The nanobody covers a patch of β-sheet on its target, a CSD (cold-shock domain)-containing protein. Aromatic side chains lie exposed across the strands, and the loops around them carry charged residues. Every structure and every verdict on binding here comes from computation, not experiment.

Target sequence: MATGVVKWWNSEKGYGFIQVDDGSPDIFVHFSGLQTGQNGLEENQKVEFVVSQGTRGAQAVEVRALD

Starting nanobody (VHH): EVQLVESGGGLVQPGGSLRLSCAASGRISDISLTAWYRQAPGKGRELVAGIFRSGSTNYADSVKGRFTISRDNAKNTLYLQMNSLRPEDTAVYYCAASPDRRYTGGTIHAEAFDYWGQGTLVTVSS

Predicted starting complex, target first:
């Protein structure tokens, strides 16, 4: 599990980026990578997630908001 | 609206070189991220290389040291110089663009691209 803060979110397109707490490069997140019940993200929202590596690119999955 | 047209594909021998071009209908200097993807038979599309408006580049491990992505703002064109080609580089190569100005860095993922070209075939075979 990794943690970060939502840098920006495009609600029209359903994607955005997370600034990773450990200083890793910002990571892409798509709406399909959000946990069930997470309907989108907001700028500056704290999140936890899993990094998924694939041929389409690296992305955050299993994303959920933290308080 | 951005239209992208690839050219430069063809048949080349292993070890050879080829340069792909992607002409854009809009001003390429205004596009935050442009990239080349490829799709080999029986495989999904995969990132080959991306270049941000800043000039920062990102390459797939399989092509590092062999391929070079670049942009020519005066010609409004994205390039992929492919050297030391191998049979496993055989694929349809696609040009893609992501115009969102906030996309200034970070990981590159295919879902972020709104505009795609029709593709150009590269075959590396003896």
């Amino acid at each position: 599990m990794a943690t970060g803060v939502v840098k920006w979110w495009n609600s029209e397109k359903g994607y955005g980026f997370i600034q990773v707490d450990d200083g890793s490069p910002d990571i892409f997140v798509h709406f399909s990578g959000l946990q069930t019940g997470q309907n989108g993200l907001e700028e500056n929202q704290k999140v936890e997630f899993v990094v998924s590596q694939g041929t389409r690119g690296a992305q955050a999955v299993e994303v959920r908001a933290l308080d | 609206e951005v239209q992208l047209v690839e050219s430069g594909g063809g048949l080349v021998q292993p070890g050879g070189s080829l340069r792909l071009s992607c002409a854009a209908s809009g001003r390429i200097s205004d596009i935050s991220l442009t990239a080349w993807y490829r799709q080999a038979p029986g495989k999904g599309r995969e990132l080959v290389a991306g270049i941000f408006r800043s000039g920062s580049t990102n390459y797939a491990d399989s092509v590092k040291g062999r391929f070079t992505i670049s942009r020519d703002n005066a010609k409004n064109t994205l390039y992929l110089q492919m050297n030391s080609l191998r049979p496993e580089d055989t694929a349809v190569y696609y040009c893609a663009a992501s115009p969102d100005r906030r996309y200034t860095g970070g990981t590159i993922h295919a879902e972020a691209f709104d505009y795609w070209g029709q593709g150009t075939l590269v075959t590396v075979s003896s």

Numbering is sequential along each chain rather than by an antibody scheme. Positions 99 to 114 belong to the binder's CDR3 loop. Each mutant is made from, and compared with, the baseline: the best design so far, initially the starting nanobody.

What happens when G106K puts a lysine in place of a glycine that only grazes target F17 and D26?

Result: The substitution is predicted to be damaging, and the baseline stays. The mutant cannot be placed reliably on the target. There may be too little room for a large side chain, or the loop may need glycine's backbone freedom.

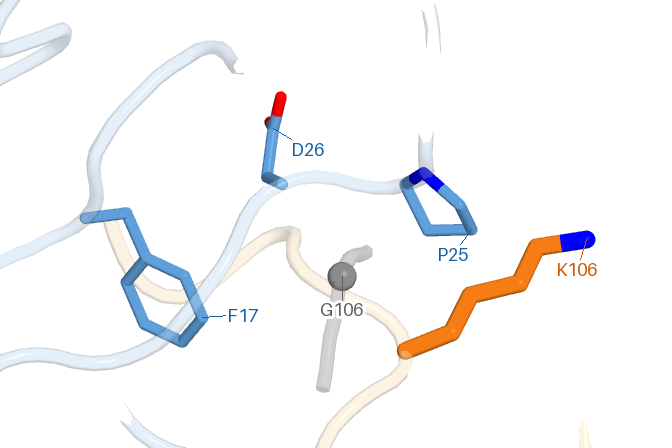
G106K beside target F17, P25 and D26, with the old residue gray, the new one orange and the target's residues blue. Here and below, any dashes link polar atoms that lie close in one sampled model; only those that persist from model to model count as bonds in the text.

How does P99G/Y103I fare, given that P99 makes no steady contact and Y103 rests on target W8 and F17?

Result: The pair is predicted to be strongly advantageous and becomes the baseline. I103 keeps both aromatic partners, while G99 brushes target K13 and Y15. Nearby, binder D100 now meets target Y15, and binder T104 hydrogen-bonds to target K7. Removing a rigid proline or trimming a bulky ring may let the loop settle better, but the two effects cannot be separated.

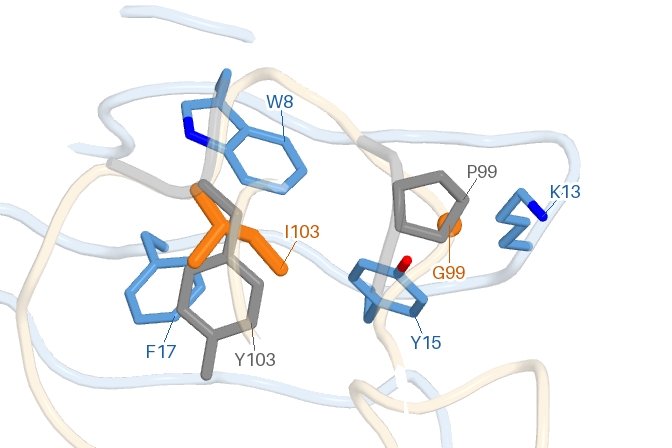
P99G/Y103I with target W8, K13, Y15 and F17.

Binder R102 lies against target W8 and forms a backbone hydrogen bond with it. What does R102H do?

Result: Histidine is predicted to be tolerated, with no clear change, so the baseline keeps arginine. Both interactions with W8 survive, although the bond from T104 to target K7 and the packing of D114 against target K13 are lost. A backbone bond needs no particular side chain, which may explain the tolerance.

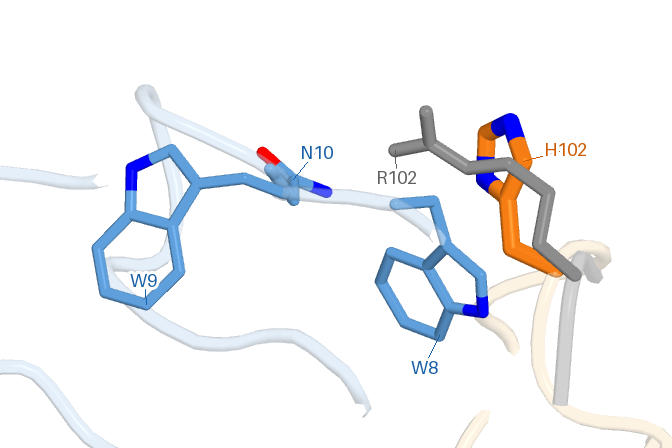
R102H beside target W8, W9 and N10.

Binder I108 skims target R56, G57 and A58, while H109 nestles against target F28, R56, G57 and Q59 and hydrogen-bonds to Q59. What follows from I108F/H109Y?

Result: This mutant is predicted to be severely damaging and is dropped. No dependable bound structure emerges. The larger rings may crowd this edge of the site, though either substitution could be responsible.

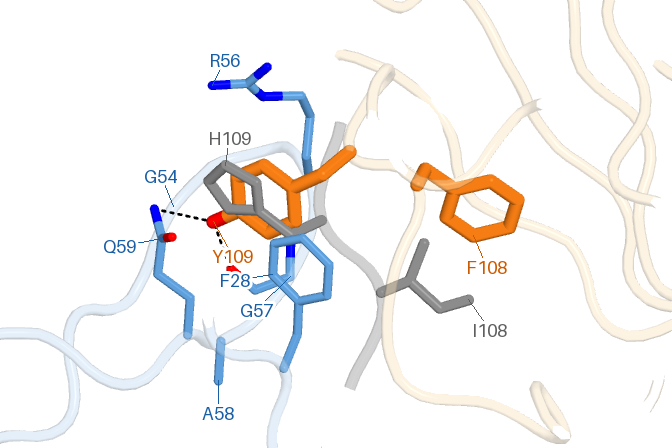
I108F/H109Y with target F28, R56, G57, A58 and Q59.

What if I108L alone replaces that isoleucine, with its faint contact along target R56 to A58?

Result: Even this swap of isomers is predicted to be severely damaging. L108 gains a backbone-to-backbone hydrogen bond with target A58, so the contacts do not explain the loss. Isoleucine, which branches next to the backbone, may help shape the loop.

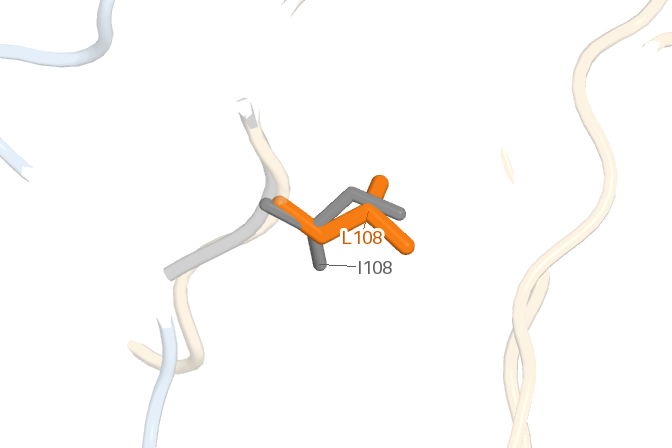
I108L, with no target residue near enough to be drawn.

In the baseline, the methyl group of binder A112 touches target F28. How does A112L compare?

Result: Leucine is predicted to be advantageous and is carried forward. It spans target Y15, F17 and F28, probably burying aromatic surface that alanine leaves open. The gain comes even though binder D100 leaves target Y15 and binder framework residues E46 and L47 lose their contacts with target T55.

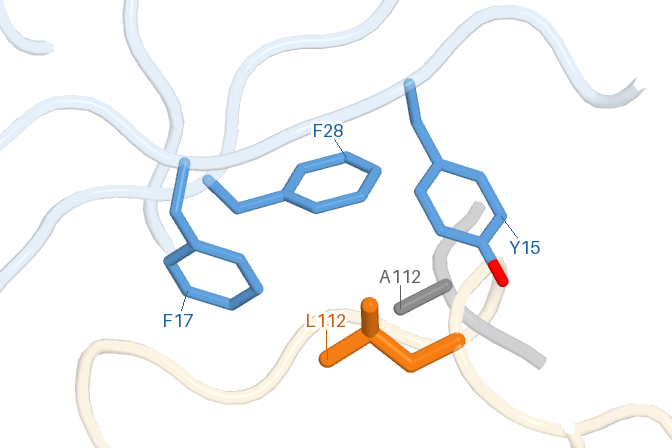
A112L with target Y15, F17 and F28.

Binder G105 hardly reaches target F17 and D26, and A110 sits against target R56, their backbones hydrogen-bonded. What comes of G105Q/A110Y?

Result: Together they are predicted to be advantageous, and both join the baseline. Q105 lies along target D26 and hydrogen-bonds to its side chain and backbone, while Y110 keeps alanine's interactions with R56. The glutamine's new bonds are a plausible cause, but the tyrosine may also contribute.

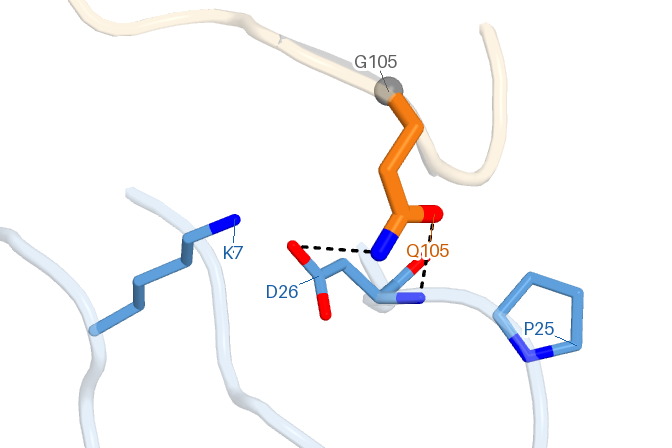
G105Q beside target K7, P25 and D26.

Binder H109 still sits among target F28, R56, G57 and Q59, while E111 touches target F28 and H30 and forms a salt bridge with R56. What is the effect of H109E/E111N?

Result: The combination is predicted to be severely damaging, and its position on the target is uncertain. Removing the histidine ring and moving the negative charge along the loop may undo both the packing and the salt bridge.

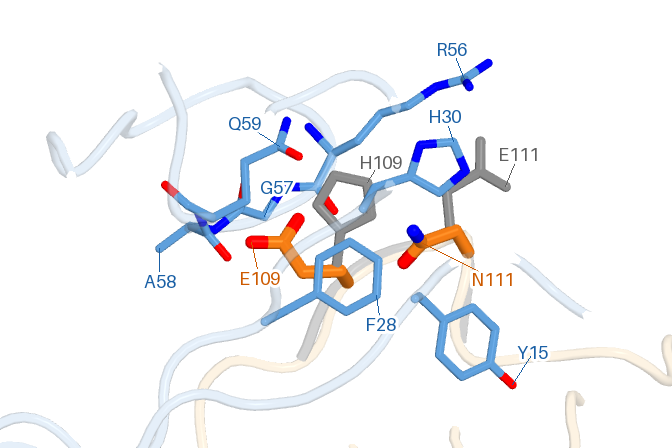
H109E/E111N laid onto the baseline's pose, with target residues including F28, H30, R56 and Q59.

Binder D100 leans on target W8 and hydrogen-bonds to N10, and Y110 lies against target R56. How does D100Y/Y110N perform?

Result: It is predicted to be severely damaging. Y100 touches W8 and N10 but lacks the hydrogen bond, N110 retains the interactions with R56, and binder R102 gains a salt bridge to target E43. The missing bond to N10 is a likely cost, although this pair alone cannot establish that.

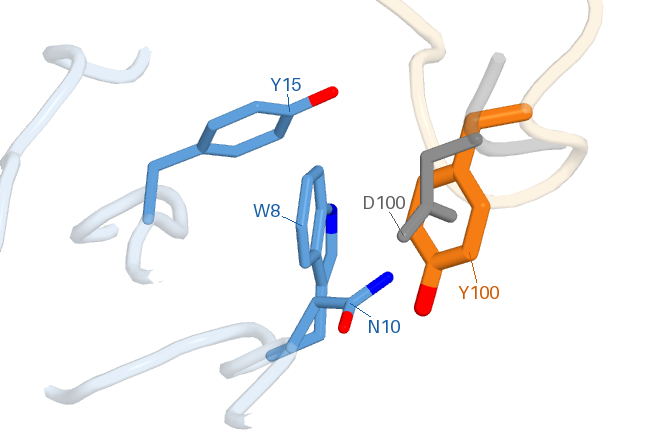
D100Y with target W8, N10 and Y15.

What about R102K/Y110D, which replaces the arginine on target W8 and the tyrosine on target R56?

Result: These substitutions are predicted to be damaging. Both new residues preserve the old interactions, and D110 adds a salt bridge with R56, so the contacts offer no clear explanation. An exposed charge pair may be worth less than the broad surface of a tyrosine or arginine.

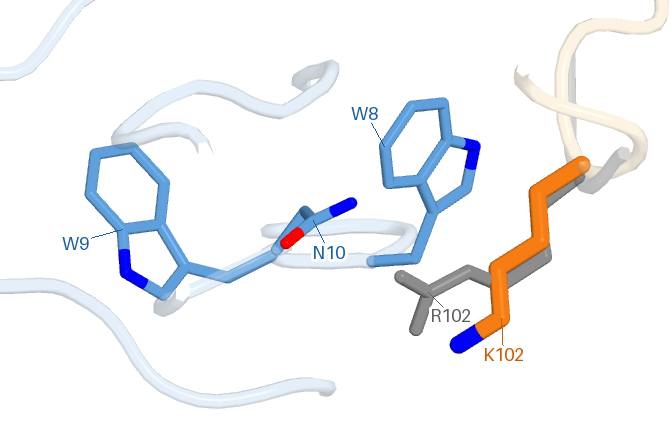
R102K next to target W8, W9 and N10.

Binder D114 presses against target K13 and forms a salt bridge with it, while R102 rests on target W8. Where does R102W/D114E rank?

Result: The mutant falls below the baseline, as the pair is predicted to be damaging. W102 keeps the interactions with W8, and E114 keeps the salt bridge but not the packing. Binder D100 gains a salt bridge to target K13 and both touches and hydrogen-bonds to Y15, whereas binder E111 leaves target H30. The loop may be seated less well overall, with neither substitution singled out.

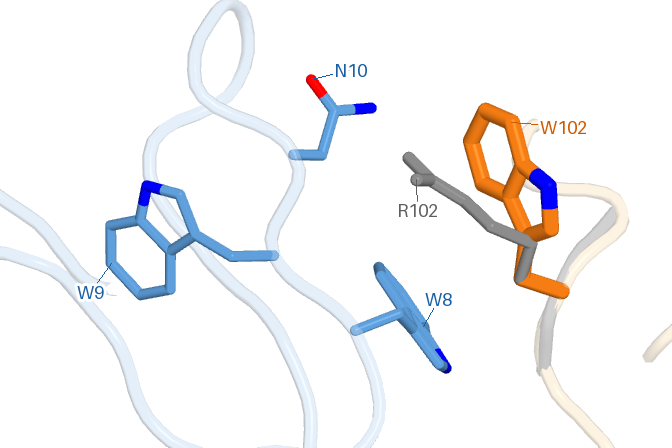
R102W alongside target W8, W9 and N10.

Binder I108 makes only glancing contact with target R56 and G57, whereas E111 pairs with the charge of R56 and touches target F28 and H30. What does I108M/E111M bring?

Result: The two methionines are predicted to be severely damaging. M111 still meets F28 and H30 but cannot form the salt bridge, and M108 remains peripheral. The lost charge pair may matter, yet I108L shows that a change at 108 can be costly by itself.

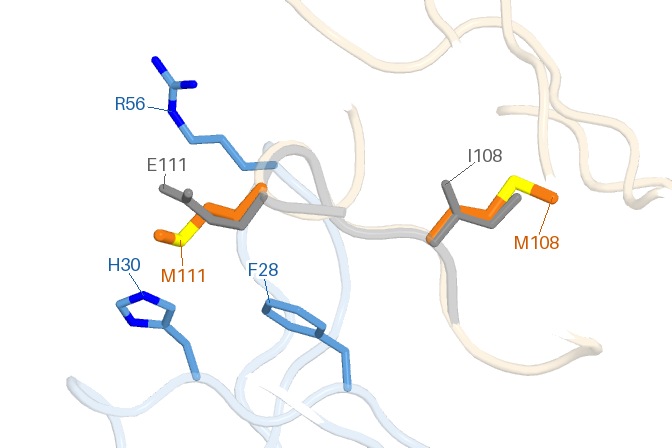
I108M/E111M with target F28, H30 and R56.

How does the binder respond to Q105R/L112M, which replaces the glutamine bonded to target D26 and the leucine across target Y15, F17 and F28?

Result: This pair is predicted to be severely damaging. R105 trades the hydrogen bonds for a salt bridge with D26, but also brings its positive charge close to target K7. M112 loses touch with Y15. Repulsion and poorer coverage of the rings could each contribute.

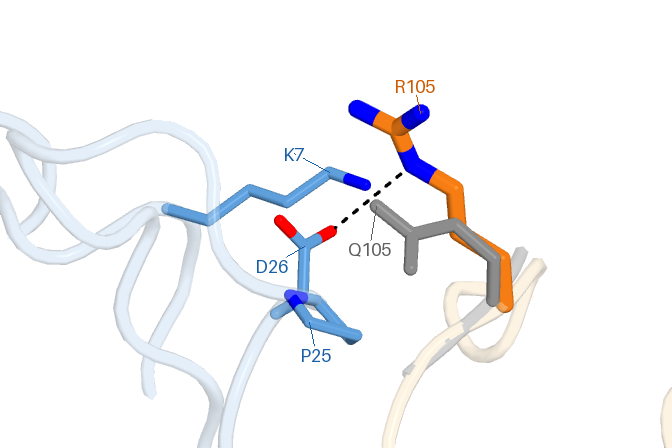
Q105R near target K7, P25 and D26.

In the current baseline, binder I103 rests on target W8. Does I103V, one carbon shorter, make a difference?

Result: Valine is predicted to be tolerated, ranking about level with the baseline, which keeps isoleucine. V103 touches target W8 and F17, while binder Q105 loses its bond to the backbone of target D26. Either branched hydrophobic side chain seems adequate here.

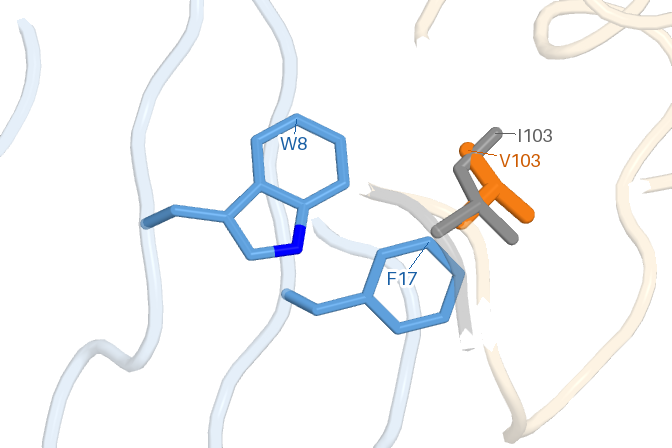
I103V with target W8 and F17.

Binder T107 touches target I27 and A58, hydrogen-bonds to the backbones of F28 and A58, and pairs its own backbone with that of D26. D114 holds target K13. What does T107V/D114S change?

Result: The mutant is predicted to be damaging. V107 keeps the D26 bond and the A58 contact, but loses I27 and the bonds made by threonine's hydroxyl. S114 offers K13 a hydrogen bond in place of a salt bridge. Binder H109 also loses its bond to target Q59, and E111 its contact with target H30. Weaker polar anchoring at either substituted position could be responsible.

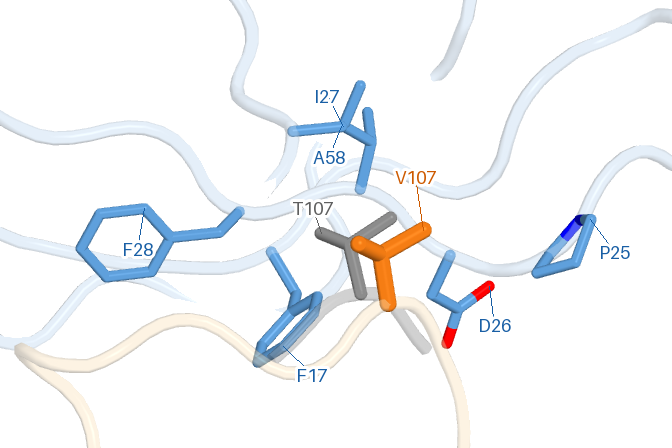
T107V among target residues including D26, I27, F28 and A58.

With L112 covering target Y15, F17 and F28, and D114 paired with target K13, what happens in L112K/D114E?

Result: The substitutions are predicted to be severely damaging, and the complex cannot be modelled with confidence. Burying a lysine charge against the aromatic patch is a plausible cause, although D114E may share the blame.

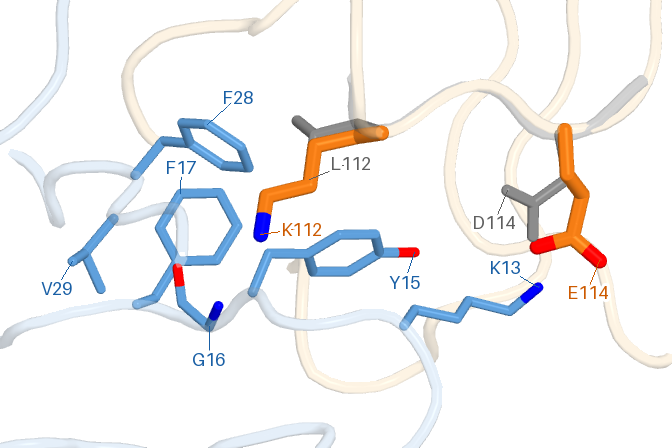
L112K/D114E laid onto the baseline's pose, with target residues including K13, Y15, F17 and F28.

I103D/T107I replaces the isoleucine on target W8 and the threonine bonded to the backbone at target D26, F28 and A58. How does it do?

Result: It is predicted to be severely damaging. D103 exchanges its packing against W8 for a backbone hydrogen bond, and I107 loses the same interactions as valine did. In the binder, R102 shifts its hydrogen bonding from target W8 to W9, T104 leaves target K7 for F17, and Q105 releases the backbone of target D26. Both a charge beside the rings and the missing hydroxyl may unsettle this stretch.

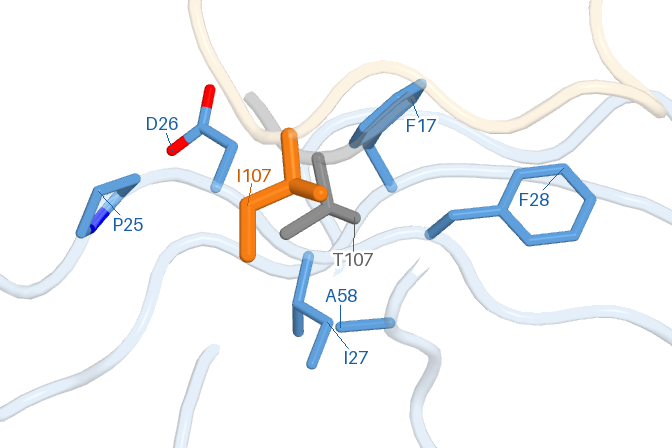
T107I with target residues including D26, I27, F28 and A58.

What does D100Y do on its own, replacing the aspartate that touches target W8 and hydrogen-bonds to N10?

Result: Alone, it is predicted to be severely damaging, so it could account for the outcome of D100Y/Y110N. The ring contacts target W8, N10 and K13, but the hydrogen bond is gone. Broader contact apparently cannot replace a small, well-placed polar group.

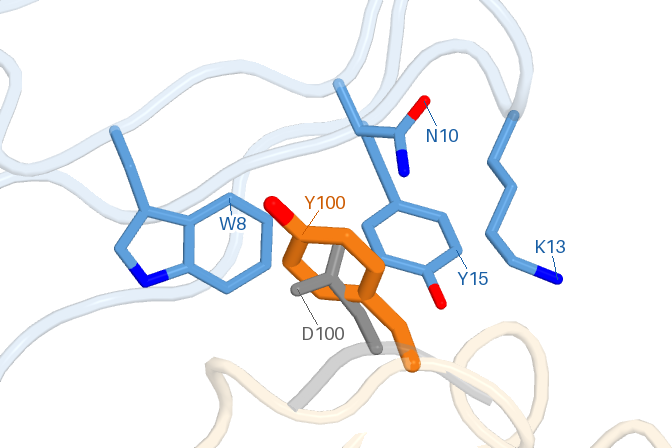
D100Y beside target W8, N10, K13 and Y15.

D100L/G106H alters that same aspartate and the glycine lying lightly against target F17, P25 and D26. What is the outcome?

Result: This mutant is predicted to be severely damaging. The nanobody shifts on the target: L100 touches W8 and K13 without bonding to N10, H106 only brushes D26, and binder R102 and I103 both lose hold of W8. Earlier substitutions at each position were costly, so either could drive the loss.

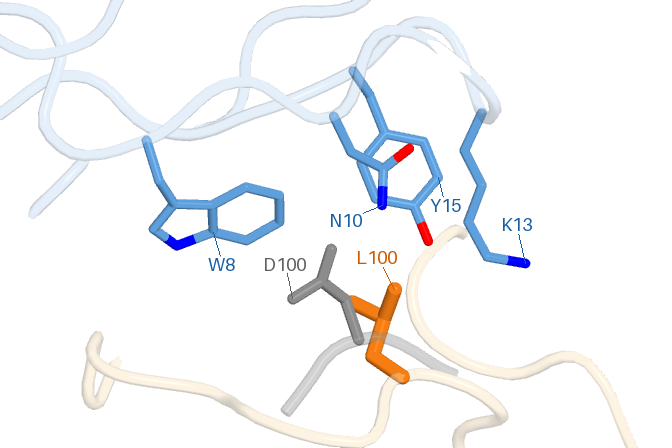
D100L with target W8, N10, K13 and Y15.

The best design overall carries P99G/Y103I/G105Q/A110Y/A112L. It is predicted to bind far better than the starting nanobody, and its interface is modelled with confidence.

Final sequence: EVQLVESGGGLVQPGGSLRLSCAASGRISDISLTAWYRQAPGKGRELVAGIFRSGSTNYADSVKGRFTISRDNAKNTLYLQMNSLRPEDTAVYYCAASGDRRITQGTIHYELFDYWGQGTLVTVSS

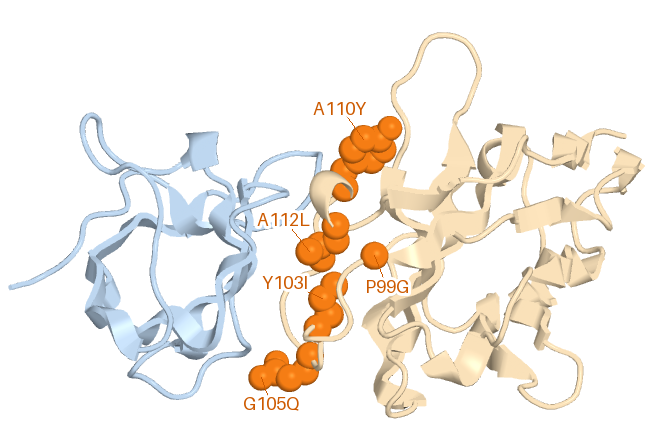
The whole final complex, with the target pale blue, the binder pale orange and the side chains that differ from the start as orange spheres.

Against this target, the predictions favor a CDR3 that covers the aromatic strands with aliphatic side chains and secures the rim with polar ones. That means leucine at binder 112 over target Y15, F17 and F28, and isoleucine or valine at 103 against target W8. Around them, the favored binder-to-target pairings are D100 with N10, Q105 with D26, the T107 hydroxyl with the backbone of F28 and A58, H109 with Q59, E111 with R56, and D114 with K13. Arginine or histidine serves at 102. G99 and Y110 also belong to the favored design, though their support, like that for most of the polar pairings, comes from double mutants.

The predictions also favor keeping binder G106 and I108, which may shape the loop despite making little contact. They argue against large hydrophobic residues at 100 and, less directly, against charges at 103 or 112, a positive charge at 105 near target K7, and loss of the hydroxyl at 107. An added salt bridge or hydrogen bond is not enough by itself to improve predicted binding when the rest of the loop fits less well.